We start with a nanobody that sits against a mostly helical face of a bacterial plasmid stabilization system protein, with all three of its CDR loops in contact.

Here is the target: MNYRVVFSSQAQEQLVELYRYIAEAASHDVAAQYTDAIVSYCESLRTFPLRGTPRDDVRPGLRITNYRKRTVIAFAVDADMVSIIGIFYGGRDHEALLREGGGIA

And here is the starting design: EVQLVESGGGVVQPGGSLRLSCAASGFSLGSYLMAWYRQAAGIERELIASILVRVVIKYVDSVKGRFTISRDNSENTMYLQMNSLRAEDTGLYYCARIDVYTDPADYWGQGTLVTVSS

This is the structural model for those sequences.
């Protein structure tokens, strides 16, 4: 069974923020490679969407996984869809942001 | 040398469709945040759609559901499919390469004119 993977507007904005951060610190090529790797990792959830840790204590239906040590990926699974809710880099307090950032609609 | 060349503009009736192309040379289009802007008479350029890698990042509300940004990395070309065109879509359409060092973009095409009128 394959799920459709979609990125929320918040996750899209966070990808651009991360891209810009890495491009300034290193280069556009490095930034593109890193963000492409994150997108590929998120897309891999379509075959095994129930990986990661359930965090219903933070927000109902929430699951969290890591991409490498520094990136937290928040997502939810519904019917045939995996929704990428947020992409948090560099030890950001993802739990506080996920409680405040509004809900999965 | 970095170049962006838009094509596909023209005159179309309301409700019609156009497909714009942006051919890139001198860099790999797939490695950059890329965008379409439009400029109507008397107003500043407005970001209308952007794409990073394989993910559409933004559509401005006025074009959501009607316009589709895409890219073909093998042809090093970005596209804007415009459906259900309205008179307010009339303007010059530019493709742009977004850079973190130069606001809002470091390279622009010359623009392609879209006129929506009966």

CDR1 meets the target's Tyr19 and His28. CDR2 lays hydrophobic side chains against target Phe7, Leu15, Val16, Tyr19 and Val39, and extends an arginine to Asp36 and Glu43. CDR3 covers target Arg20, Ala23 and Glu24. Every structure and outcome we discuss is computed, and none has been confirmed by experiment. Each round mutates the best design so far, the incumbent.

Round one is Y101F in CDR3, where the binder's Tyr101 grazes target Ala23 and Glu24. Swapping in phenylalanine is predicted to leave an equally good binder. The new ring rests on target Glu24, and the hydroxyl seems to matter little in this setting. We keep the starting design.

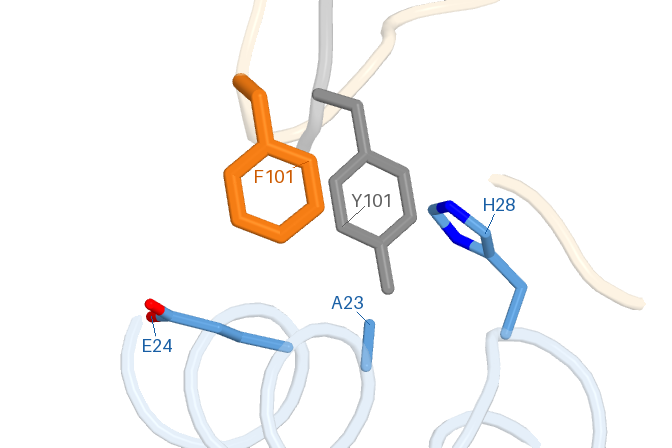
Y101F beside target Ala23, Glu24 and His28, with the old side chain gray, the new one orange and target residues blue. Dashes in these pictures mark polar contacts in a single prediction; the description keeps to bonds found in a majority of the models.

Round two is S28T, at a CDR1 serine with no lasting target contact. With threonine installed, the model gives an equivalent binder. Threonine stays off the target too, which probably explains the tie, and the incumbent stands.

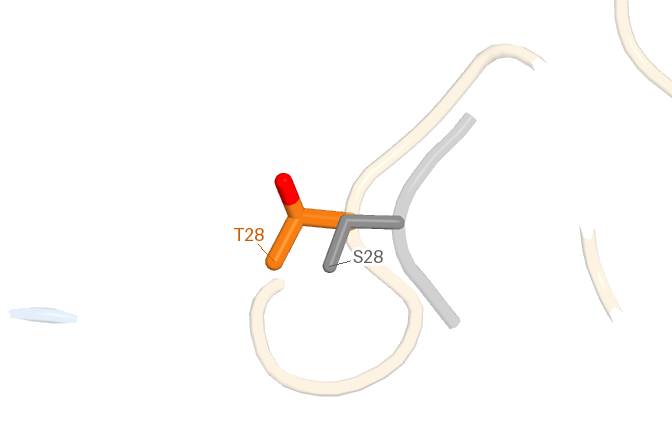
S28T, with no target residue near enough to draw.

In round three, Y32N replaces the CDR1 tyrosine that leans on target His28. The bottom line is poorer predicted binding. The mutant cannot be placed reliably, so we can only infer that a short amide is a poor substitute for the ring. Tyrosine stays.

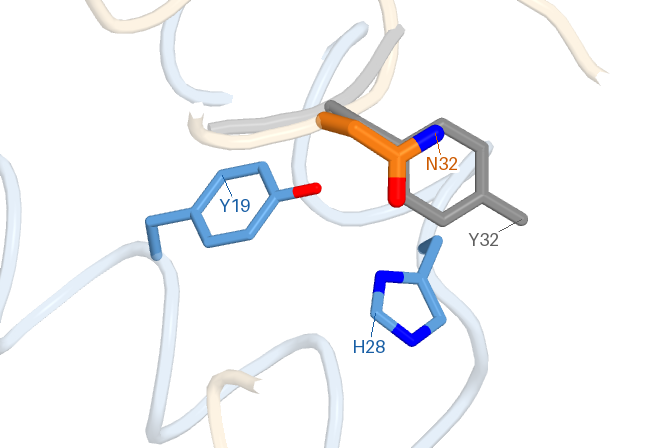
Y32N with target Tyr19 and His28.

Round four, Y32F, alters that same partner of target His28. This swap is expected to leave binding about as good as before. Phenylalanine keeps the histidine contact, suggesting that the ring matters more than its hydroxyl. The incumbent is unchanged.

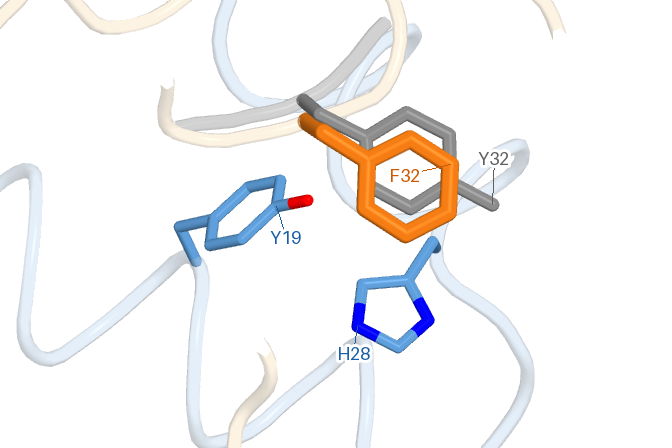
Y32F with target Tyr19 and His28.

Round five is L52P in CDR2, where the binder's Leu52 nestles against target Leu15 and Tyr19. With proline installed, we get a far inferior predicted binder and no trustworthy pose. Proline shortens the hydrophobic reach and constrains the backbone, and either could be responsible. We keep leucine.

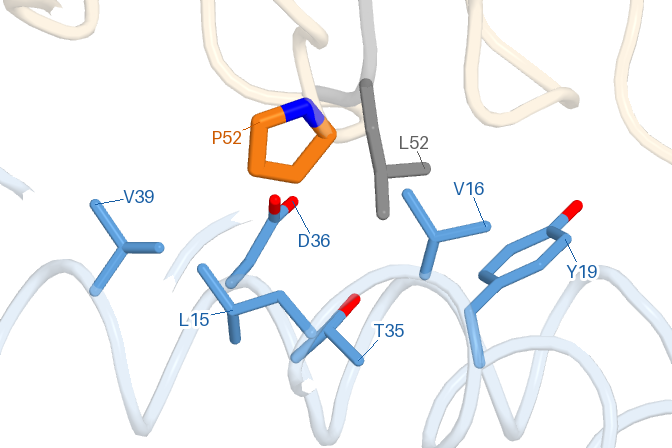
L52P among target Leu15, Val16, Tyr19 and Val39.

Round six, L52I, puts an isomer in place of that leucine on target Leu15 and Tyr19. The verdict is poorer predicted binding, again without a dependable pose. Isoleucine is similarly hydrophobic but branches nearer the backbone, so shape probably matters here. Leucine remains.

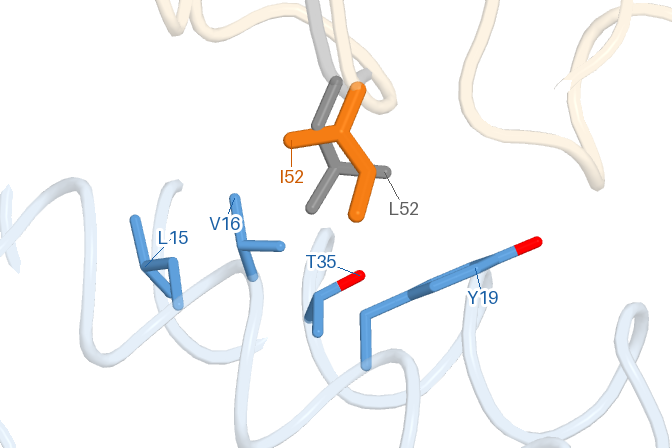
L52I among target Leu15, Val16, Tyr19 and Thr35.

Round seven pairs I98W with P104E in CDR3. The binder's Ile98 only brushes target Arg20, and its Pro104 has no persistent contact. Swapping in both gives a stronger predicted binder, our new incumbent.

Neither new residue holds a steady contact, but elsewhere binder Val100 gains target Tyr19, binder Tyr101 settles onto target Ala23, and binder Arg54 hydrogen bonds to the backbone of target Asp36. The effect may be indirect, through how the loop sits, and we cannot credit either mutation alone.

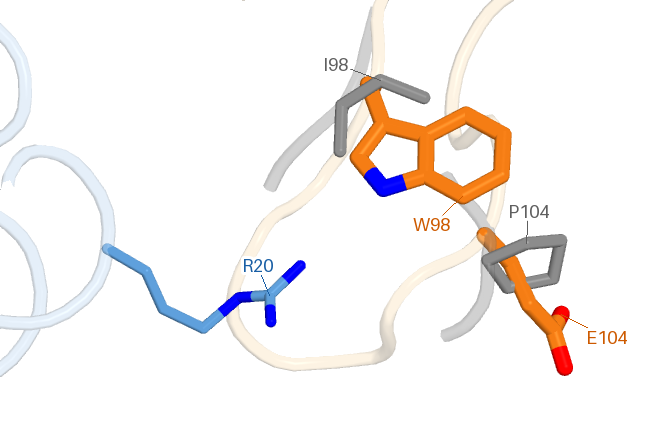
I98W and P104E with target Arg20.

Round eight is R54Y. This CDR2 arginine forms salt bridges with target Asp36 and Glu43, hydrogen bonds to Ser40 and the Asp36 backbone, and lies against Val39. With tyrosine installed, the binder is predicted to be far inferior, and its placement is uncertain. A neutral ring probably cannot replace a positive charge at this acidic patch. Arginine stays.

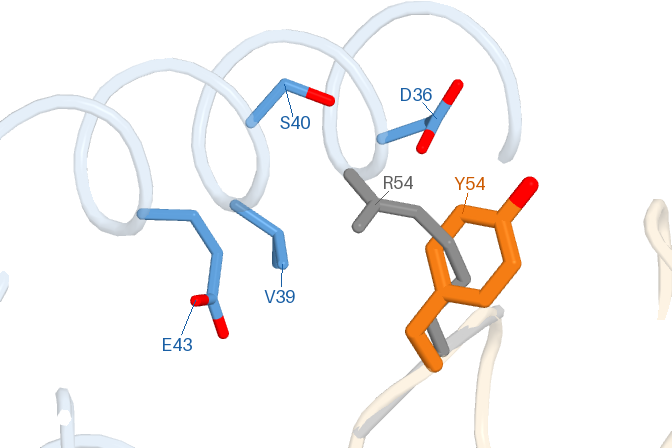
R54Y with target Asp36, Val39, Ser40 and Glu43.

Round nine combines S31Y and Y32I. The binder's Ser31 hydrogen bonds through its backbone to target Tyr19, and both touches and hydrogen bonds to target Asp29. Binder Tyr32 rests on target His28. The upshot is much poorer predicted binding, with no reliable pose. Crowding at the serine's position and loss of the neighboring ring are both plausible causes. Neither mutation is kept.

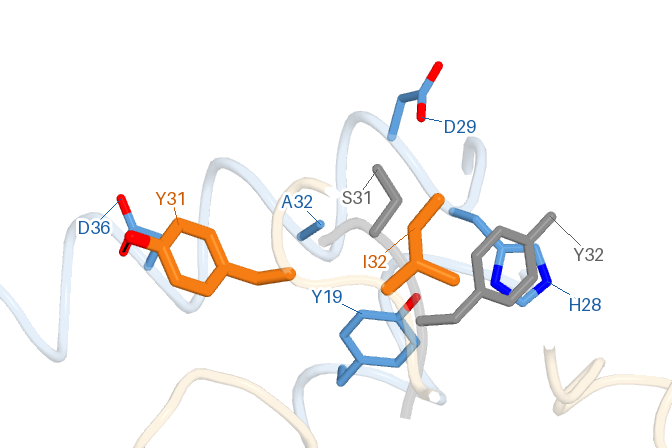
S31Y and Y32I near target Tyr19, His28 and Asp29.

Round ten returns to Y101F. In the current incumbent, Tyr101 contacts target Ala23, Glu24 and His28, and hydrogen bonds to the Ala23 backbone. Swapping in phenylalanine yields a stronger predicted binder, and we carry it forward.

The ring gives up the hydrogen bond and lies against target Arg20, Ala23 and Glu24, whose side-chain carbons offer a nonpolar surface. The same mutation tied in round one, so its benefit appears to depend on the CDR3 changes made since.

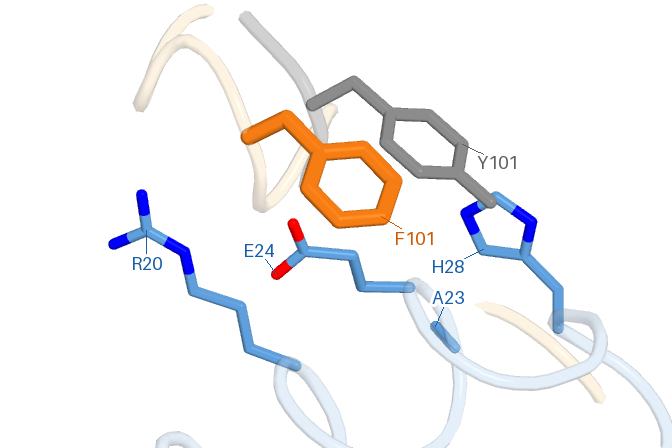
Y101F with target Arg20, Ala23, Glu24 and His28.

Round eleven is V53N, at a CDR2 valine pressed against target Ala32 and Asp36. With asparagine installed, the model gives a superior binder, which becomes the incumbent.

Asparagine only skims target Thr35 and Val39, while binder Val56 gains packing against target Gln12 and Leu15. Some contacts go: binder Leu33 with target Val16, binder Val55 with target Leu15, and binder Arg54 with the target's Asp36 backbone. Removing a branched hydrophobic group from beside an aspartate may let the loop settle more comfortably.

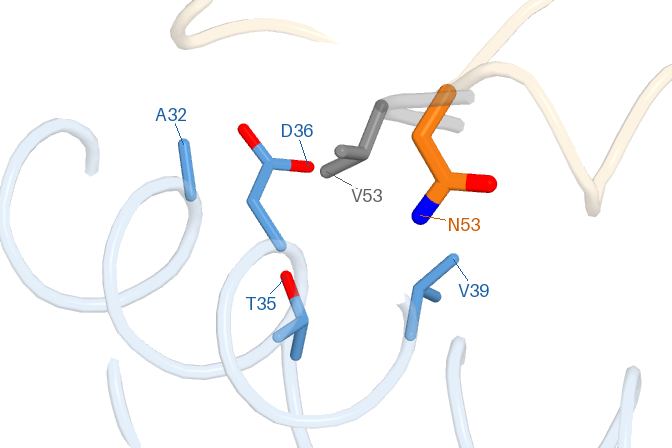
V53N with target Ala32, Thr35, Asp36 and Val39.

Round twelve, Y32T, revisits the binder's ring on target His28. The bottom line is poorer computed binding. Threonine still reaches the histidine, but binder Val100 loses its backbone hydrogen bond to target Arg20. As before, a broad aromatic face seems preferable, and we retain tyrosine.

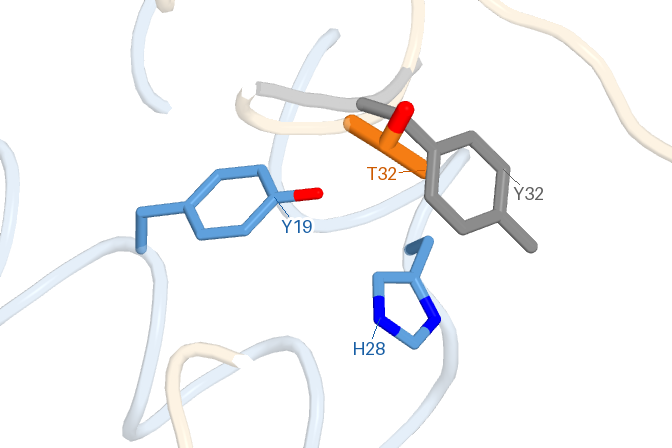
Y32T with target Tyr19 and His28.

Round thirteen brings L33F and L52Y together. The binder's Leu33 lightly touches target Tyr19, and its Leu52 now sits on target Val16 and Tyr19. Swapping in both rings leaves a weaker predicted binder, so the incumbent holds.

Binder Phe33 contacts target Val16 and Tyr19, while binder Tyr52 meets target Tyr19 and Thr35, hydrogen bonding to the latter. Binder Val55 gains target Gln12, and binder Val56 loses target Leu15. These contacts do not readily explain the decline.

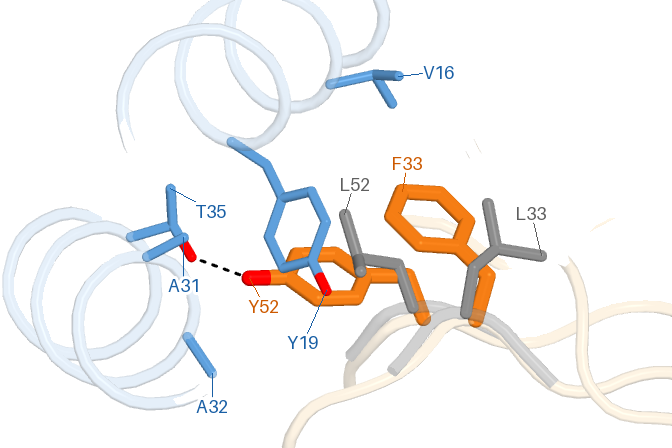
L33F and L52Y near target Val16, Tyr19 and Thr35.

Round fourteen is N53I, replacing the asparagine that skims target Thr35 and Val39. With isoleucine installed, the binder is expected to be far inferior. Like the earlier valine, it presses on target Ala32 and Asp36. Several older contacts return, while binder Val56 trades its packing on target Gln12 and Leu15 for a backbone hydrogen bond to Gln12. Branched hydrophobic bulk here seems to seat the loop less favorably. We keep asparagine.

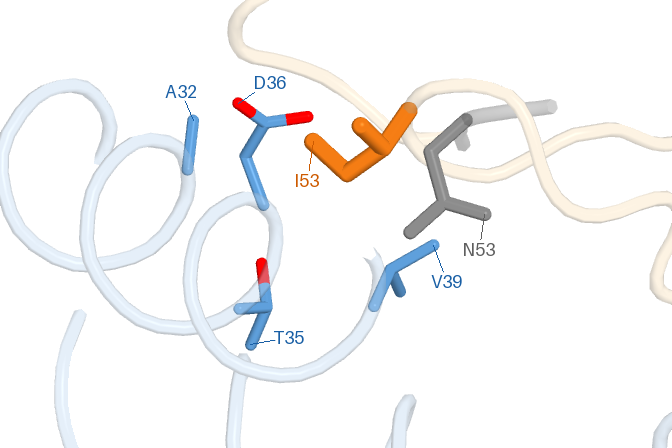
N53I with target Ala32, Thr35, Asp36 and Val39.

Round fifteen, L52V, shortens the leucine lying on target Val16 and Tyr19. The result is poorer predicted binding. Valine scarcely reaches target Val16, and binder Phe101 loses target Arg20. Leucine's length and shape probably fill this space better, and it stays.

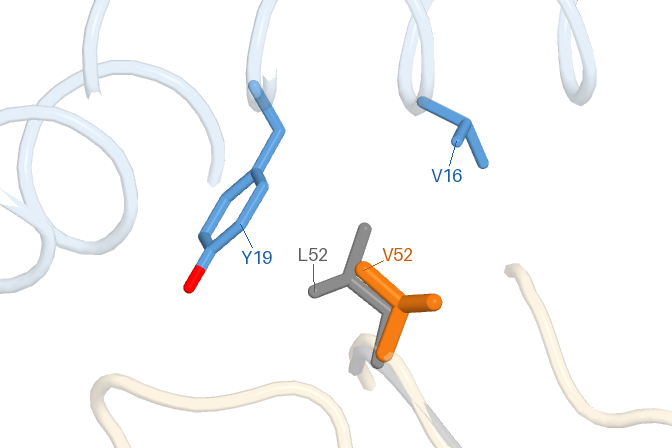
L52V with target Val16 and Tyr19.

Round sixteen combines N53V and V56P. The binder's Asn53 grazes target Thr35 and Val39, and its Val56 covers target Gln12, Leu15 and Val16. Swapping in the pair leaves a weaker modelled binder, and neither is kept.

Binder Val53 meets target Thr35 and Asp36, while binder Pro56 makes only a backbone hydrogen bond to target Gln12. Other binder residues pick up the packing it has lost, apparently without compensating. Either mutation could be responsible.

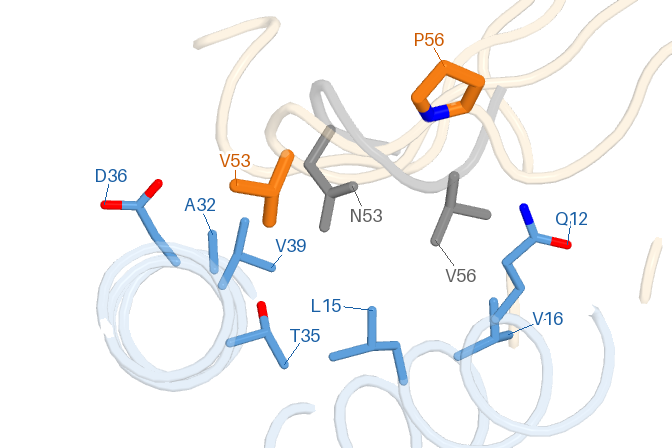
N53V and V56P near target Gln12, Leu15, Val16, Thr35 and Asp36.

Round seventeen pairs N53T with R54Y. Binder Asn53 brushes target Thr35 and Val39. Binder Arg54 now lies along target Val39 and Glu43, with a hydrogen bond to Ser40 and a salt bridge to Glu43. With both installed, the prediction is an inferior binder, and the incumbent stands.

Threonine makes only glancing contacts. Tyrosine preserves the arginine's packing but neither polar interaction, a likely cost, though we cannot separate the two mutations.

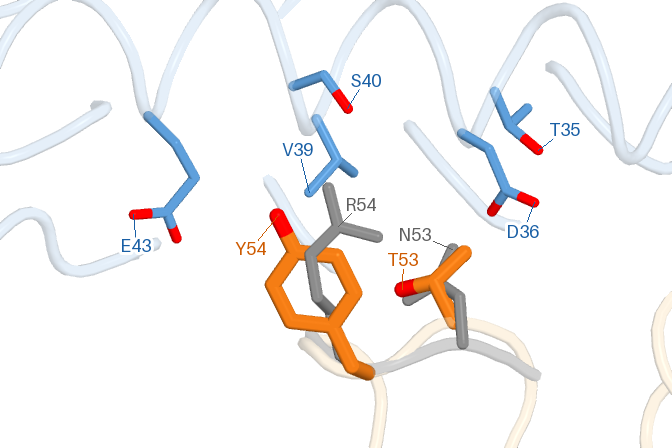
N53T and R54Y with target Thr35, Asp36, Val39, Ser40 and Glu43.

The best design overall therefore carries V53N, I98W, Y101F and P104E. It is predicted to bind far better than the start, with moderate confidence in the modelled interface.

Here is its sequence: EVQLVESGGGVVQPGGSLRLSCAASGFSLGSYLMAWYRQAAGIERELIASILNRVVIKYVDSVKGRFTISRDNSENTMYLQMNSLRAEDTGLYYCARWDVFTDEADYWGQGTLVTVSS

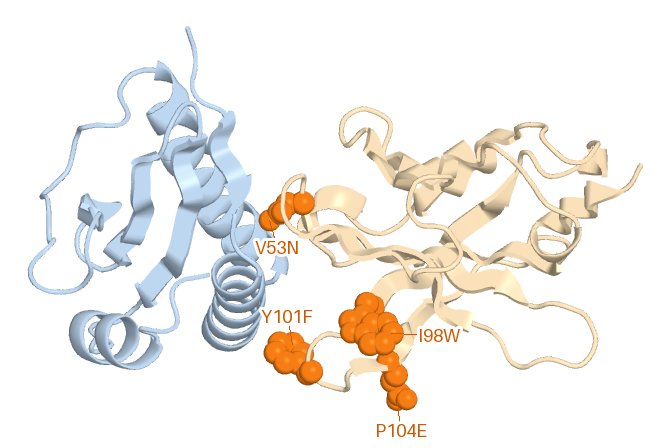
The whole final complex, with the target pale blue, the binder pale orange and side chains that differ from the start as orange spheres.

So what does this target want? In CDR2, the predictions favor leucine at 52 against target Val16 and Tyr19, and a positive arginine at 54 for target Ser40 and Glu43. Valines at 55 and 56 cover the hydrophobic surface around target Phe7, Leu15 and Val39, and a lightly touching asparagine is preferred at 53.

In CDR1, they favor an aromatic ring at 32 against target His28, beside the binder's small, hydrogen-bonding Ser31. In CDR3, binder Val100 and Phe101 cover the target helix from Tyr19 to Glu24, with phenylalanine preferred once the binder also carries Trp98 and Glu104.

The predictions argue against proline, isoleucine or valine at binder position 52, branched hydrophobic residues at 53, tyrosine in place of the charge at 54, and small polar residues at 32. They also favor judging each mutation in its current surroundings, since closer contact at one position can accompany a poorer fit overall.